The target was a HicA-family addiction module toxin from a Nitrososphaeria archaeon.

Target sequence: MSRLPNLSARDVAKRLHKLCFKKERQKGSRLTLGRSTGEKVTLPVHCDRELSRGVMKQVINLLEDRFNYTRPEAIEFLRTGRPLKIDCPLTY

The starting binder was a nanobody (VHH) with the sequence: QVQLVESGGGLVQAGDSLRVSCAGSGFTFSNYALGWFRQAPGKEREFVASIMRSGKIYYADSVRGRFTISRDNAESMMYLQMNSLKPEDTAVYYCAAVLRLLRGPDSPEGYDYWGQGTQVTVSS

Co-folded model of the target and the binder:
């Protein structure tokens, strides 16, 4: 299965909270999530609409580039919400 | 069993170049995130460079533009080409590997496997 899951910004934010992303701000329809290690993602929040393929690919690229997921692993994480490893970094 | 072995360290003069290598065995090399870290006497281990399975590369600011990380998955090798070396680059250089990075590519705590290190000494 190569299809991207159909997720809203709210759904993706819930998934990313499992990788220790937190809401850093919301300005209008733009939600910014961040981790203490400096990763950030900005999601359009439009009344529970599903995110565009382009936004979903940006999230998948983040998982591949910062967390070393393969593309199938990133898609499965987004689909299920279960990360392959959980270890939140220390914050100061 | 997972093994990482560094080689290519030595004594060089400031301004010289040196290439250090890391050979991996006992795991599927191409699936791992890889990194170079270094430790000078009396200092904590610090990040130098890392390369993800995707090919994404990260550098410490202190080496950006002078050092180049690369990987050869077919030969299970990672390399660090160090140009324009300075005395402050003197350290033991370690390669490191991990399957998944949850602490960020520049955090030594995020890597599971480590080599024994190779000494690089840069004299003025």
């Amino acid at each position: 299965m190569s299809r991207l899951p159909n997720l809203s910004a709210r759904d993706v934010a819930k998934r990313l909270h499992k990788l220790c992303f937190k809401k850093e701000r919301q300005k209008g329809s733009r939600l910014t999530l961040g981790r203490s290690t400096g990763e950030k993602v900005t999601l359009p929040v439009h009344c529970d609409r599903e995110l565009s393929r382009g936004v979903m690919k940006q999230v998948i690229n983040l998982l591949e580039d910062r967390f070393n997921y393969t593309r199938p692993e990133a898609i499965e994480f987004l689909r299920t919400g279960r990360p392959l490893k959980i270890d939140c970094p220390l914050t100061y | 069993q997972v093994q990482l072995v560094e080689s290519g360290g030595g004594l060089v003069q400031a301004g010289d170049s040196l290439r250090v290598s890391c050979a991996g065995s006992g795991f599927t090399f191409s699936n791992y995130a890889l990194g170079w870290f270094r430790q000078a006497p009396g200092k904590e281990r610090e990040f130098v460079a890392s390369i993800m399975r995707s090919g994404k590369i990260y550098y410490a600011d202190s080496v950006r533009g002078r050092f180049t990380i690369s990987r050869d998955n077919a030969e299970s090798m990672m390399y660090l080409q160090m140009n324009s070396l300075k005395p402050e680059d003197t350290a033991v250089y370690y390669c490191a590997a991990v399957l998944r990075l949850l602490r960020g590519p520049d955090s030594p705590e995020g890597y599971d496997y480590w080599g024994q290190g190779t000494q690089v000494t840069v004299s003025s």

The site on the target comprised helical residues (K18, L19, E64 to F67, E73), strand residues (R35, E39) and loop residues (C20, T37, N68 to T70, L84 to P89). Numbering runs sequentially along each chain and follows no antibody scheme. All structures and outcomes described here were predicted by a model, and none was measured experimentally. A script chose the substitutions, and each variant was made from and compared with the parent sequence, meaning the best design up to that point. The starting nanobody could not be placed on the target with confidence.

## Variant 1: R100Y

R100Y outperformed the starting design in silico and became the parent sequence. With tyrosine replacing arginine in CDR3, the nanobody took up a defined position, in which Y100 lay against target Y69, E73 and L84 and hydrogen-bonded to E73. A ring with a polar tip probably suited this patch, which combined hydrophobic surface with a carboxylate.

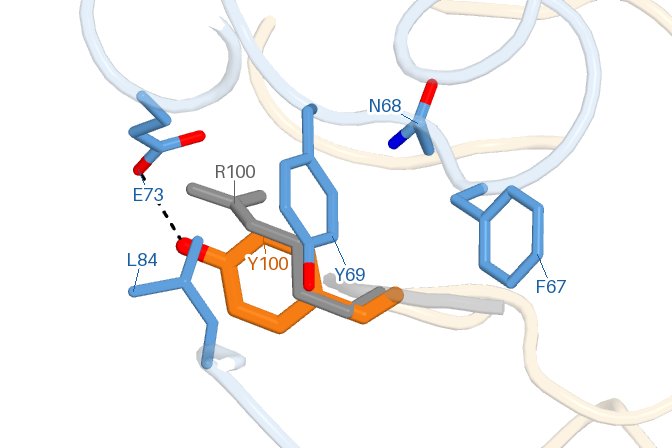
R100Y is shown with the old side chain in gray, the new one in orange, and target F67, N68, Y69, E73 and L84 in blue. In every panel, a dashed line is a polar contact in that particular model; the discussion ignores those that don't recur across predictions.

## Variant 2: R53N+Y100R

R53N+Y100R ranked far worse than the parent sequence. R53, in CDR2, had rested against target N68 and T70, with a backbone hydrogen bond to N68, whereas the variant had no reliable placement. Restoring arginine at position 100 removed the ring beside target Y69 and L84 and may have been enough to cause this, although the substitutions were not separated.

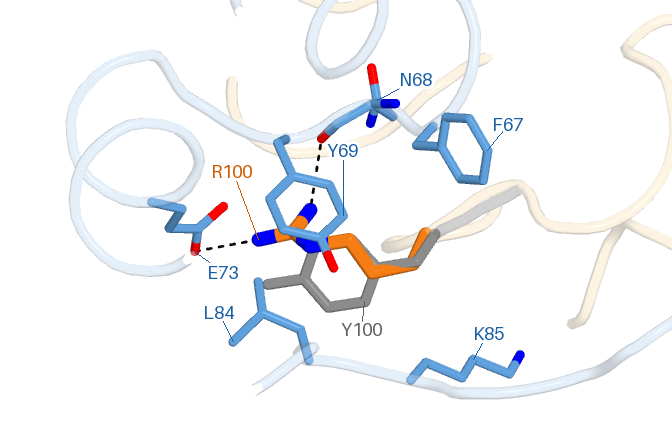
Y100R is shown with target F67, N68, Y69, E73, L84 and K85.

## Variant 3: R53K+G104S

R53K+G104S came out far behind in the prediction, and no dependable complex emerged. Lysine kept the positive charge beside target N68 and T70 but lacked arginine's flat guanidinium group. G104, in CDR3, had only grazed target T37, E39 and R66, although glycine may have allowed a loop shape that serine disfavored. The contacts did not single out either change.

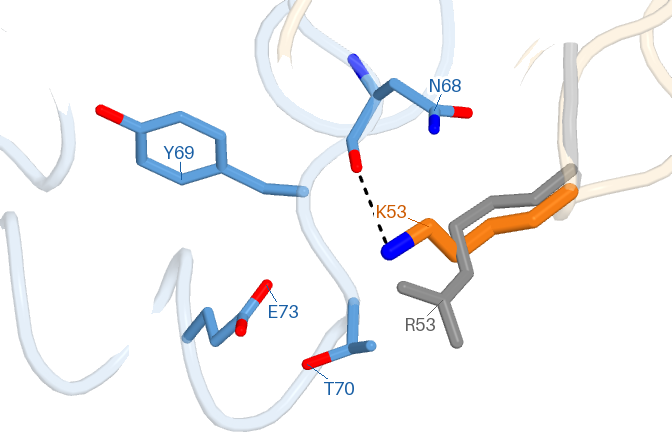
R53K appears beside target N68, Y69, T70 and E73.

## Variant 4: Y58G+L101M

Y58G+L101M was computed to be strongly unfavorable. In the parent sequence, Y58 of CDR2 leaned on target R66 and hydrogen-bonded to the D65 backbone, while L101 of CDR3 lay against target F67 and formed a backbone-to-backbone hydrogen bond with it. Glycine removed the Y58 side chain and methionine replaced a branched chain with a more flexible one. Either could explain why the model no longer settled on a pose.

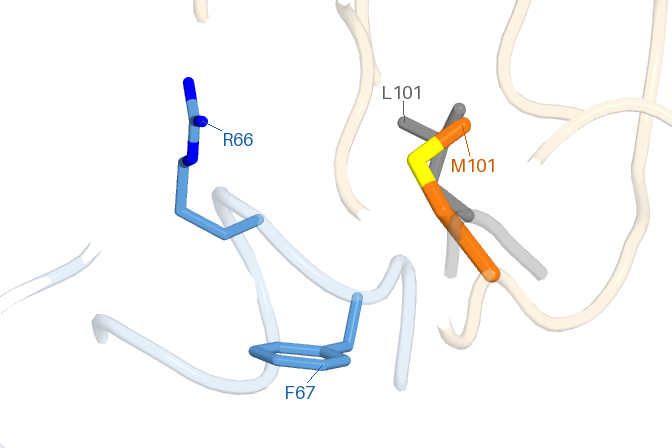
L101M is drawn with target R66 and F67.

## Variant 5: Y100F

Y100F made the nanobody much less likely to bind, by the model. Phenylalanine retained the ring that had met target Y69, E73 and L84, yet the complex became uncertain. Since only the hydroxyl was removed, its hydrogen bond to E73 was probably important for positioning CDR3.

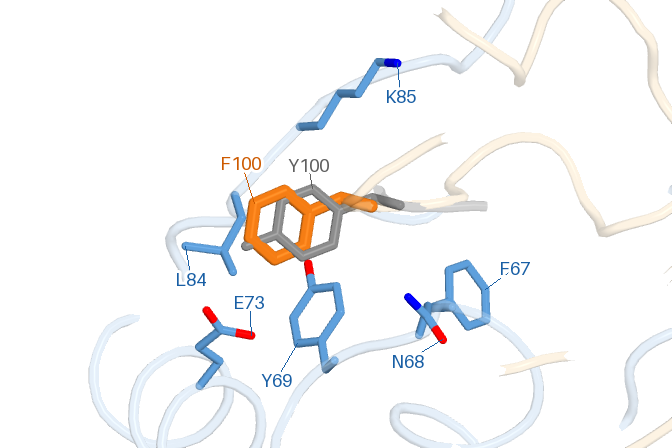
Y100F is shown among target F67, N68, Y69, E73, L84 and K85.

## Variant 6: L102K

L102K underperformed the parent sequence in silico. The CDR3 leucine had nestled against target F67, K85, I86 and D87, with a backbone hydrogen bond to R35, but the lysine variant could not be reliably positioned. A positive charge was probably ill suited to a partly hydrophobic surface flanked by the basic R35 and K85, even with D87 nearby.

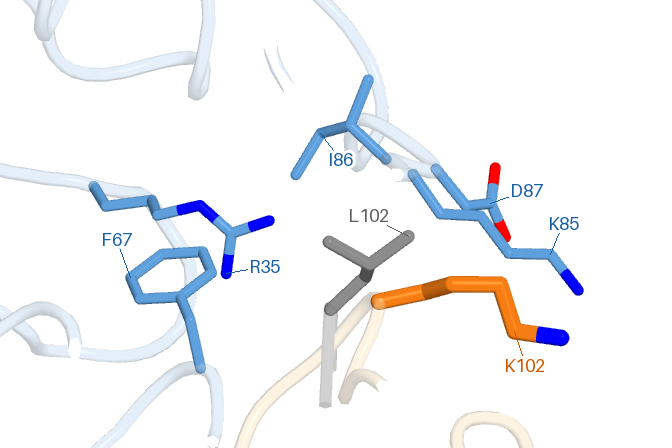
L102K appears with target R35, F67, K85, I86 and D87.

## Variant 7: Y58D

Y58D ranked worse than the parent sequence. Aspartate formed a salt bridge with target R66, but gave up the tyrosine's packing against that residue and its hydrogen bond to the target D65 backbone. Charge pairing apparently did not make up for a ring that could lie along the arginine while its hydroxyl reached the main chain.

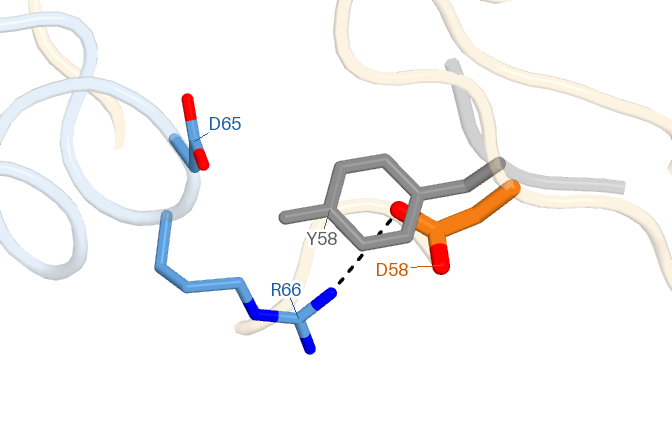
Y58D is drawn beside target D65 and R66.

## Variant 8: L101Y

With L101Y, the design fell far behind in the prediction. Leucine had engaged target F67 through both packing and a main-chain hydrogen bond, and tyrosine left the binding mode unresolved. The larger, rigid side chain may have been hard to accommodate where the two backbones approached closely.

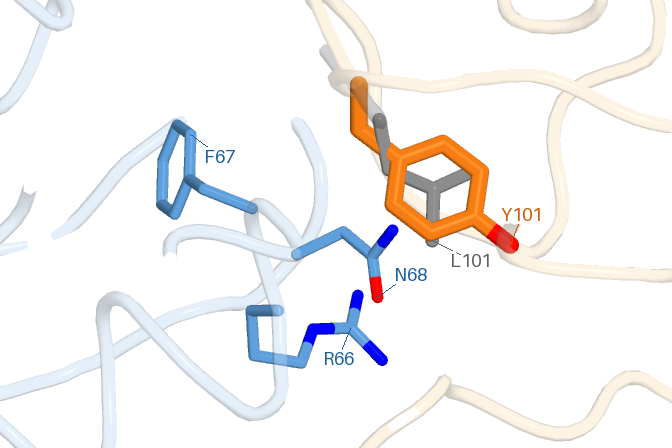
L101Y is shown near target R66, F67 and N68.

## Variant 9: L102F

L102F ranked better and was carried forward with R100Y in the new parent sequence. Phenylalanine preserved the backbone hydrogen bond to target R35 and the packing against K85, I86 and D87. In this model it left target F67 and reached L19, C20 and C88, suggesting that a larger nonpolar side chain filled the hydrophobic patch more completely.

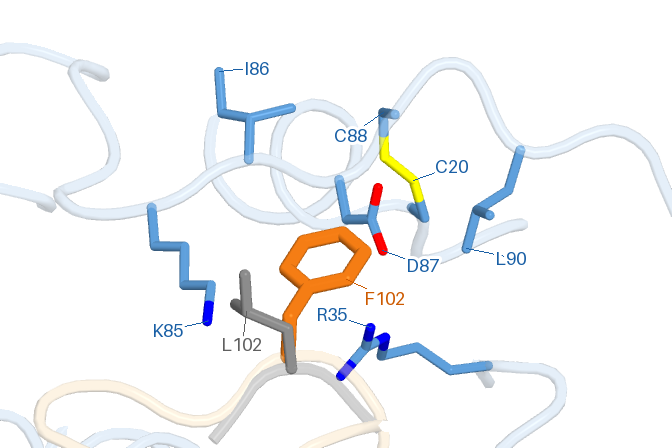
L102F appears among target C20, R35, K85, I86, D87, C88 and L90.

## Variant 10: Y58Q+F102Y

Y58Q+F102Y was computed to be unfavorable. Q58 only brushed target R66 and lacked the bond to the D65 backbone. Y102 kept the bond to target R35, met F67 and gained hydrogen bonds to Y69 and the K85 backbone, but lost L19, C20, I86 and C88. The new polar contacts seemingly did not offset the lost packing, though the cost could not be assigned to either position.

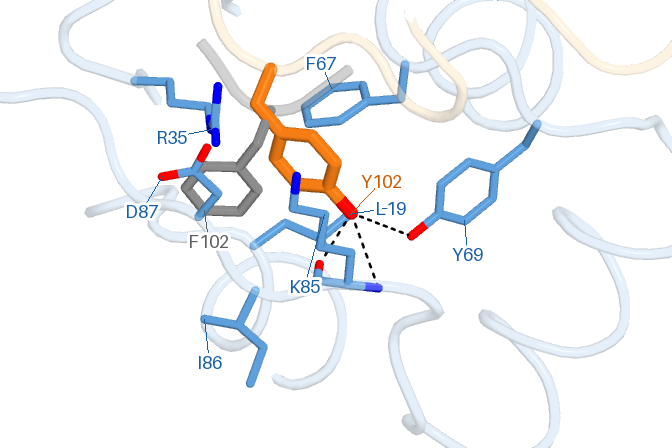
F102Y is drawn with target L19, R35, F67, Y69, K85, I86 and D87.

## Variant 11: N31Q+Y58D

N31Q+Y58D underperformed in silico by a wide margin. In CDR1, Q31 retained the backbone hydrogen bond that asparagine had made to target N68. D58 lost the tyrosine's hold on target D65 and R66 without forming any lasting contact, and binder F102 no longer reached target L19. Y58D had already been unfavorable alone and probably contributed, but an effect of N31Q could not be excluded.

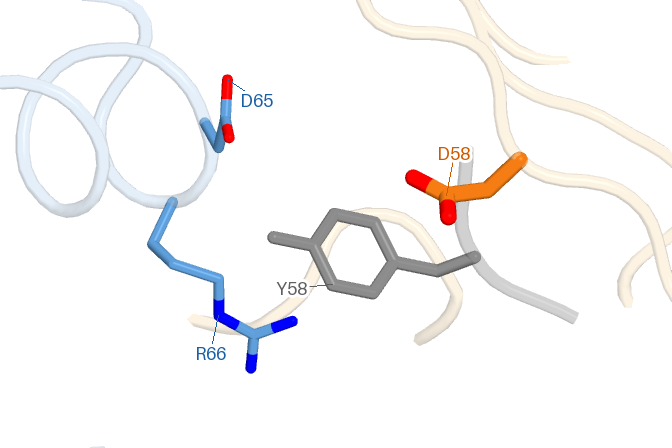
Y58D is shown with target D65 and R66.

## Variant 12: N31F+L99F

By the model, N31F+L99F was far less likely to bind than the parent sequence. N31 and the CDR3 residue L99 had each hydrogen-bonded through their backbones to target N68, and the variant yielded no trustworthy arrangement. One or both bulky rings may have disturbed the loops converging on N68.

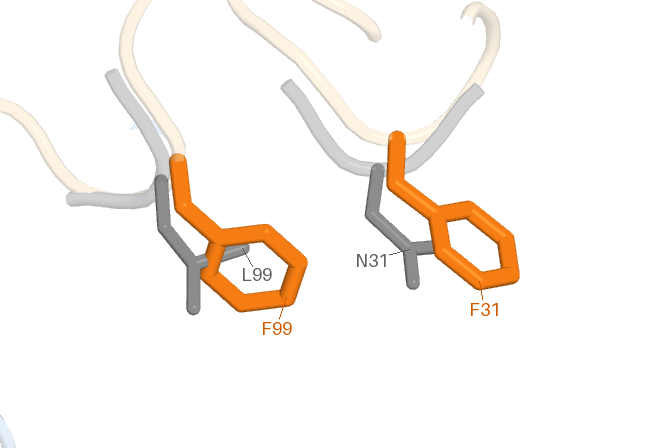
N31F and L99F are shown, with no target residue close enough to be drawn.

## Variant 13: R103L

R103L came out behind in the prediction. The CDR3 arginine had formed a salt bridge with target D87, whereas leucine made only glancing contact with R35, T37 and D87. A shorter, uncharged side chain presumably had little to offer this polar surface.

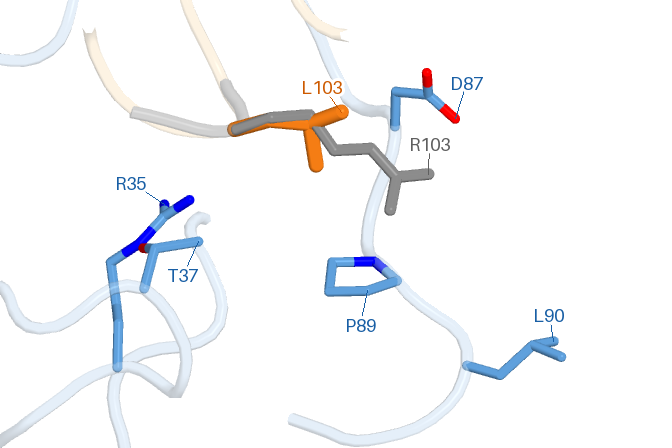
R103L appears near target R35, T37, D87, P89 and L90.

## Variant 14: D112V

D112V ranked far worse than the parent sequence. This CDR3 aspartate had formed a salt bridge with target K85, and valine made no persistent contact. Binder Y100 also lost its packing against target K85, as did binder F102 against target I86, suggesting that the charge pair helped seat both rings against the target loop.

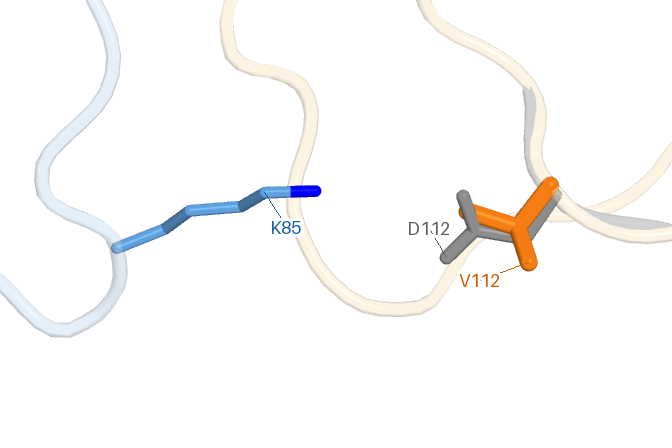
D112V is drawn with target K85.

## Variant 15: R53Q+L99K

R53Q+L99K was computed to be favorable, and both substitutions entered the parent sequence. Q53 kept the arginine's contacts with target N68 and T70 and added a hydrogen bond to the Y69 backbone. K99 kept the backbone bond to target N68 and added a salt bridge with E73, which leucine could not form. Each thus gained a polar interaction without sacrificing an existing one, and either or both may have produced the improvement.

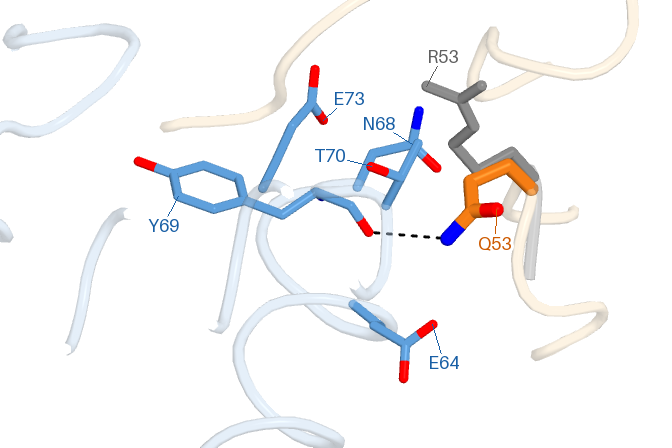
R53Q is shown beside target E64, N68, Y69, T70 and E73.

## Variant 16: N31I+R103L

N31I+R103L greatly underperformed the parent sequence in silico, and its position on the target was uncertain. N31 had bonded through its backbone to target N68, while R103 had paired with target D87 and rested on P89. Losing that salt bridge probably contributed, given the earlier result for R103L alone, and the β-branched isoleucine may also have strained CDR1.

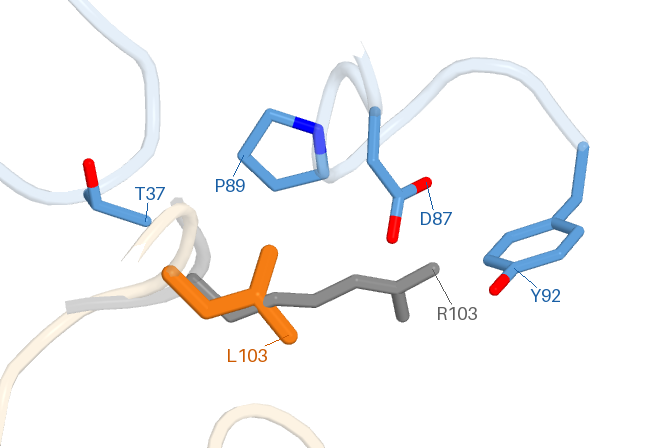
R103L is shown with target T37, D87, P89 and Y92, with the variant laid onto the earlier design's pose.

## The final design and the target's preferences

The best design overall was variant 15, which carried R53Q+L99K+Y100's introducing substitution R100Y together with L102F, that is, R53Q+L99K+R100Y+L102F. It ranked far better than the starting nanobody, and its interface was predicted with moderate confidence.

Final sequence: QVQLVESGGGLVQAGDSLRVSCAGSGFTFSNYALGWFRQAPGKEREFVASIMQSGKIYYADSVRGRFTISRDNAESMMYLQMNSLKPEDTAVYYCAAVKYLFRGPDSPEGYDYWGQGTQVTVSS

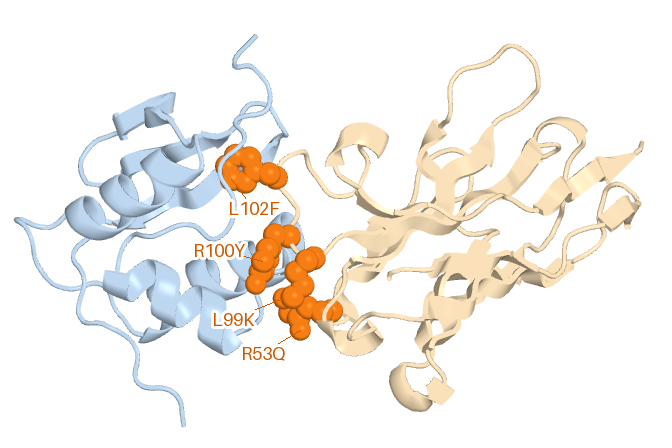
The whole final complex is shown with the target in pale blue, the binder in pale orange and the side chains that differ from the start as orange spheres.

The predictions favored an interface carried mainly by CDR3. At binder position 100 they preferred tyrosine, with its ring against target Y69 and L84 and its hydroxyl at E73, over arginine or phenylalanine. Position 101 favored leucine over the bulkier tyrosine beside target F67, whereas position 102 favored a large nonpolar ring, with phenylalanine contacting target L19, C20, F67 and K85 to C88 in the final model. Around this core, binder R103 and D112 supplied charges complementary to target D87 and K85, and a hydrophobic replacement at either was unfavorable.

In CDR2, the predictions favored tyrosine at position 58, against target D65 and R66, while binder M52, S54 and K56 also met D65 but were never varied. Binder Q53 and K99, bonded to the target Y69 backbone and to E73 respectively, were supported only as a pair. Their backbones and that of binder N31 converged on target N68, and paired substitutions tentatively argued against bulky hydrophobic residues at positions 31 and 99. Overall, the predictions favored closely fitted rings and nonpolar side chains bordered by matching charges, and disfavored placing a positive charge at position 102 or trading established packing for a new polar bond.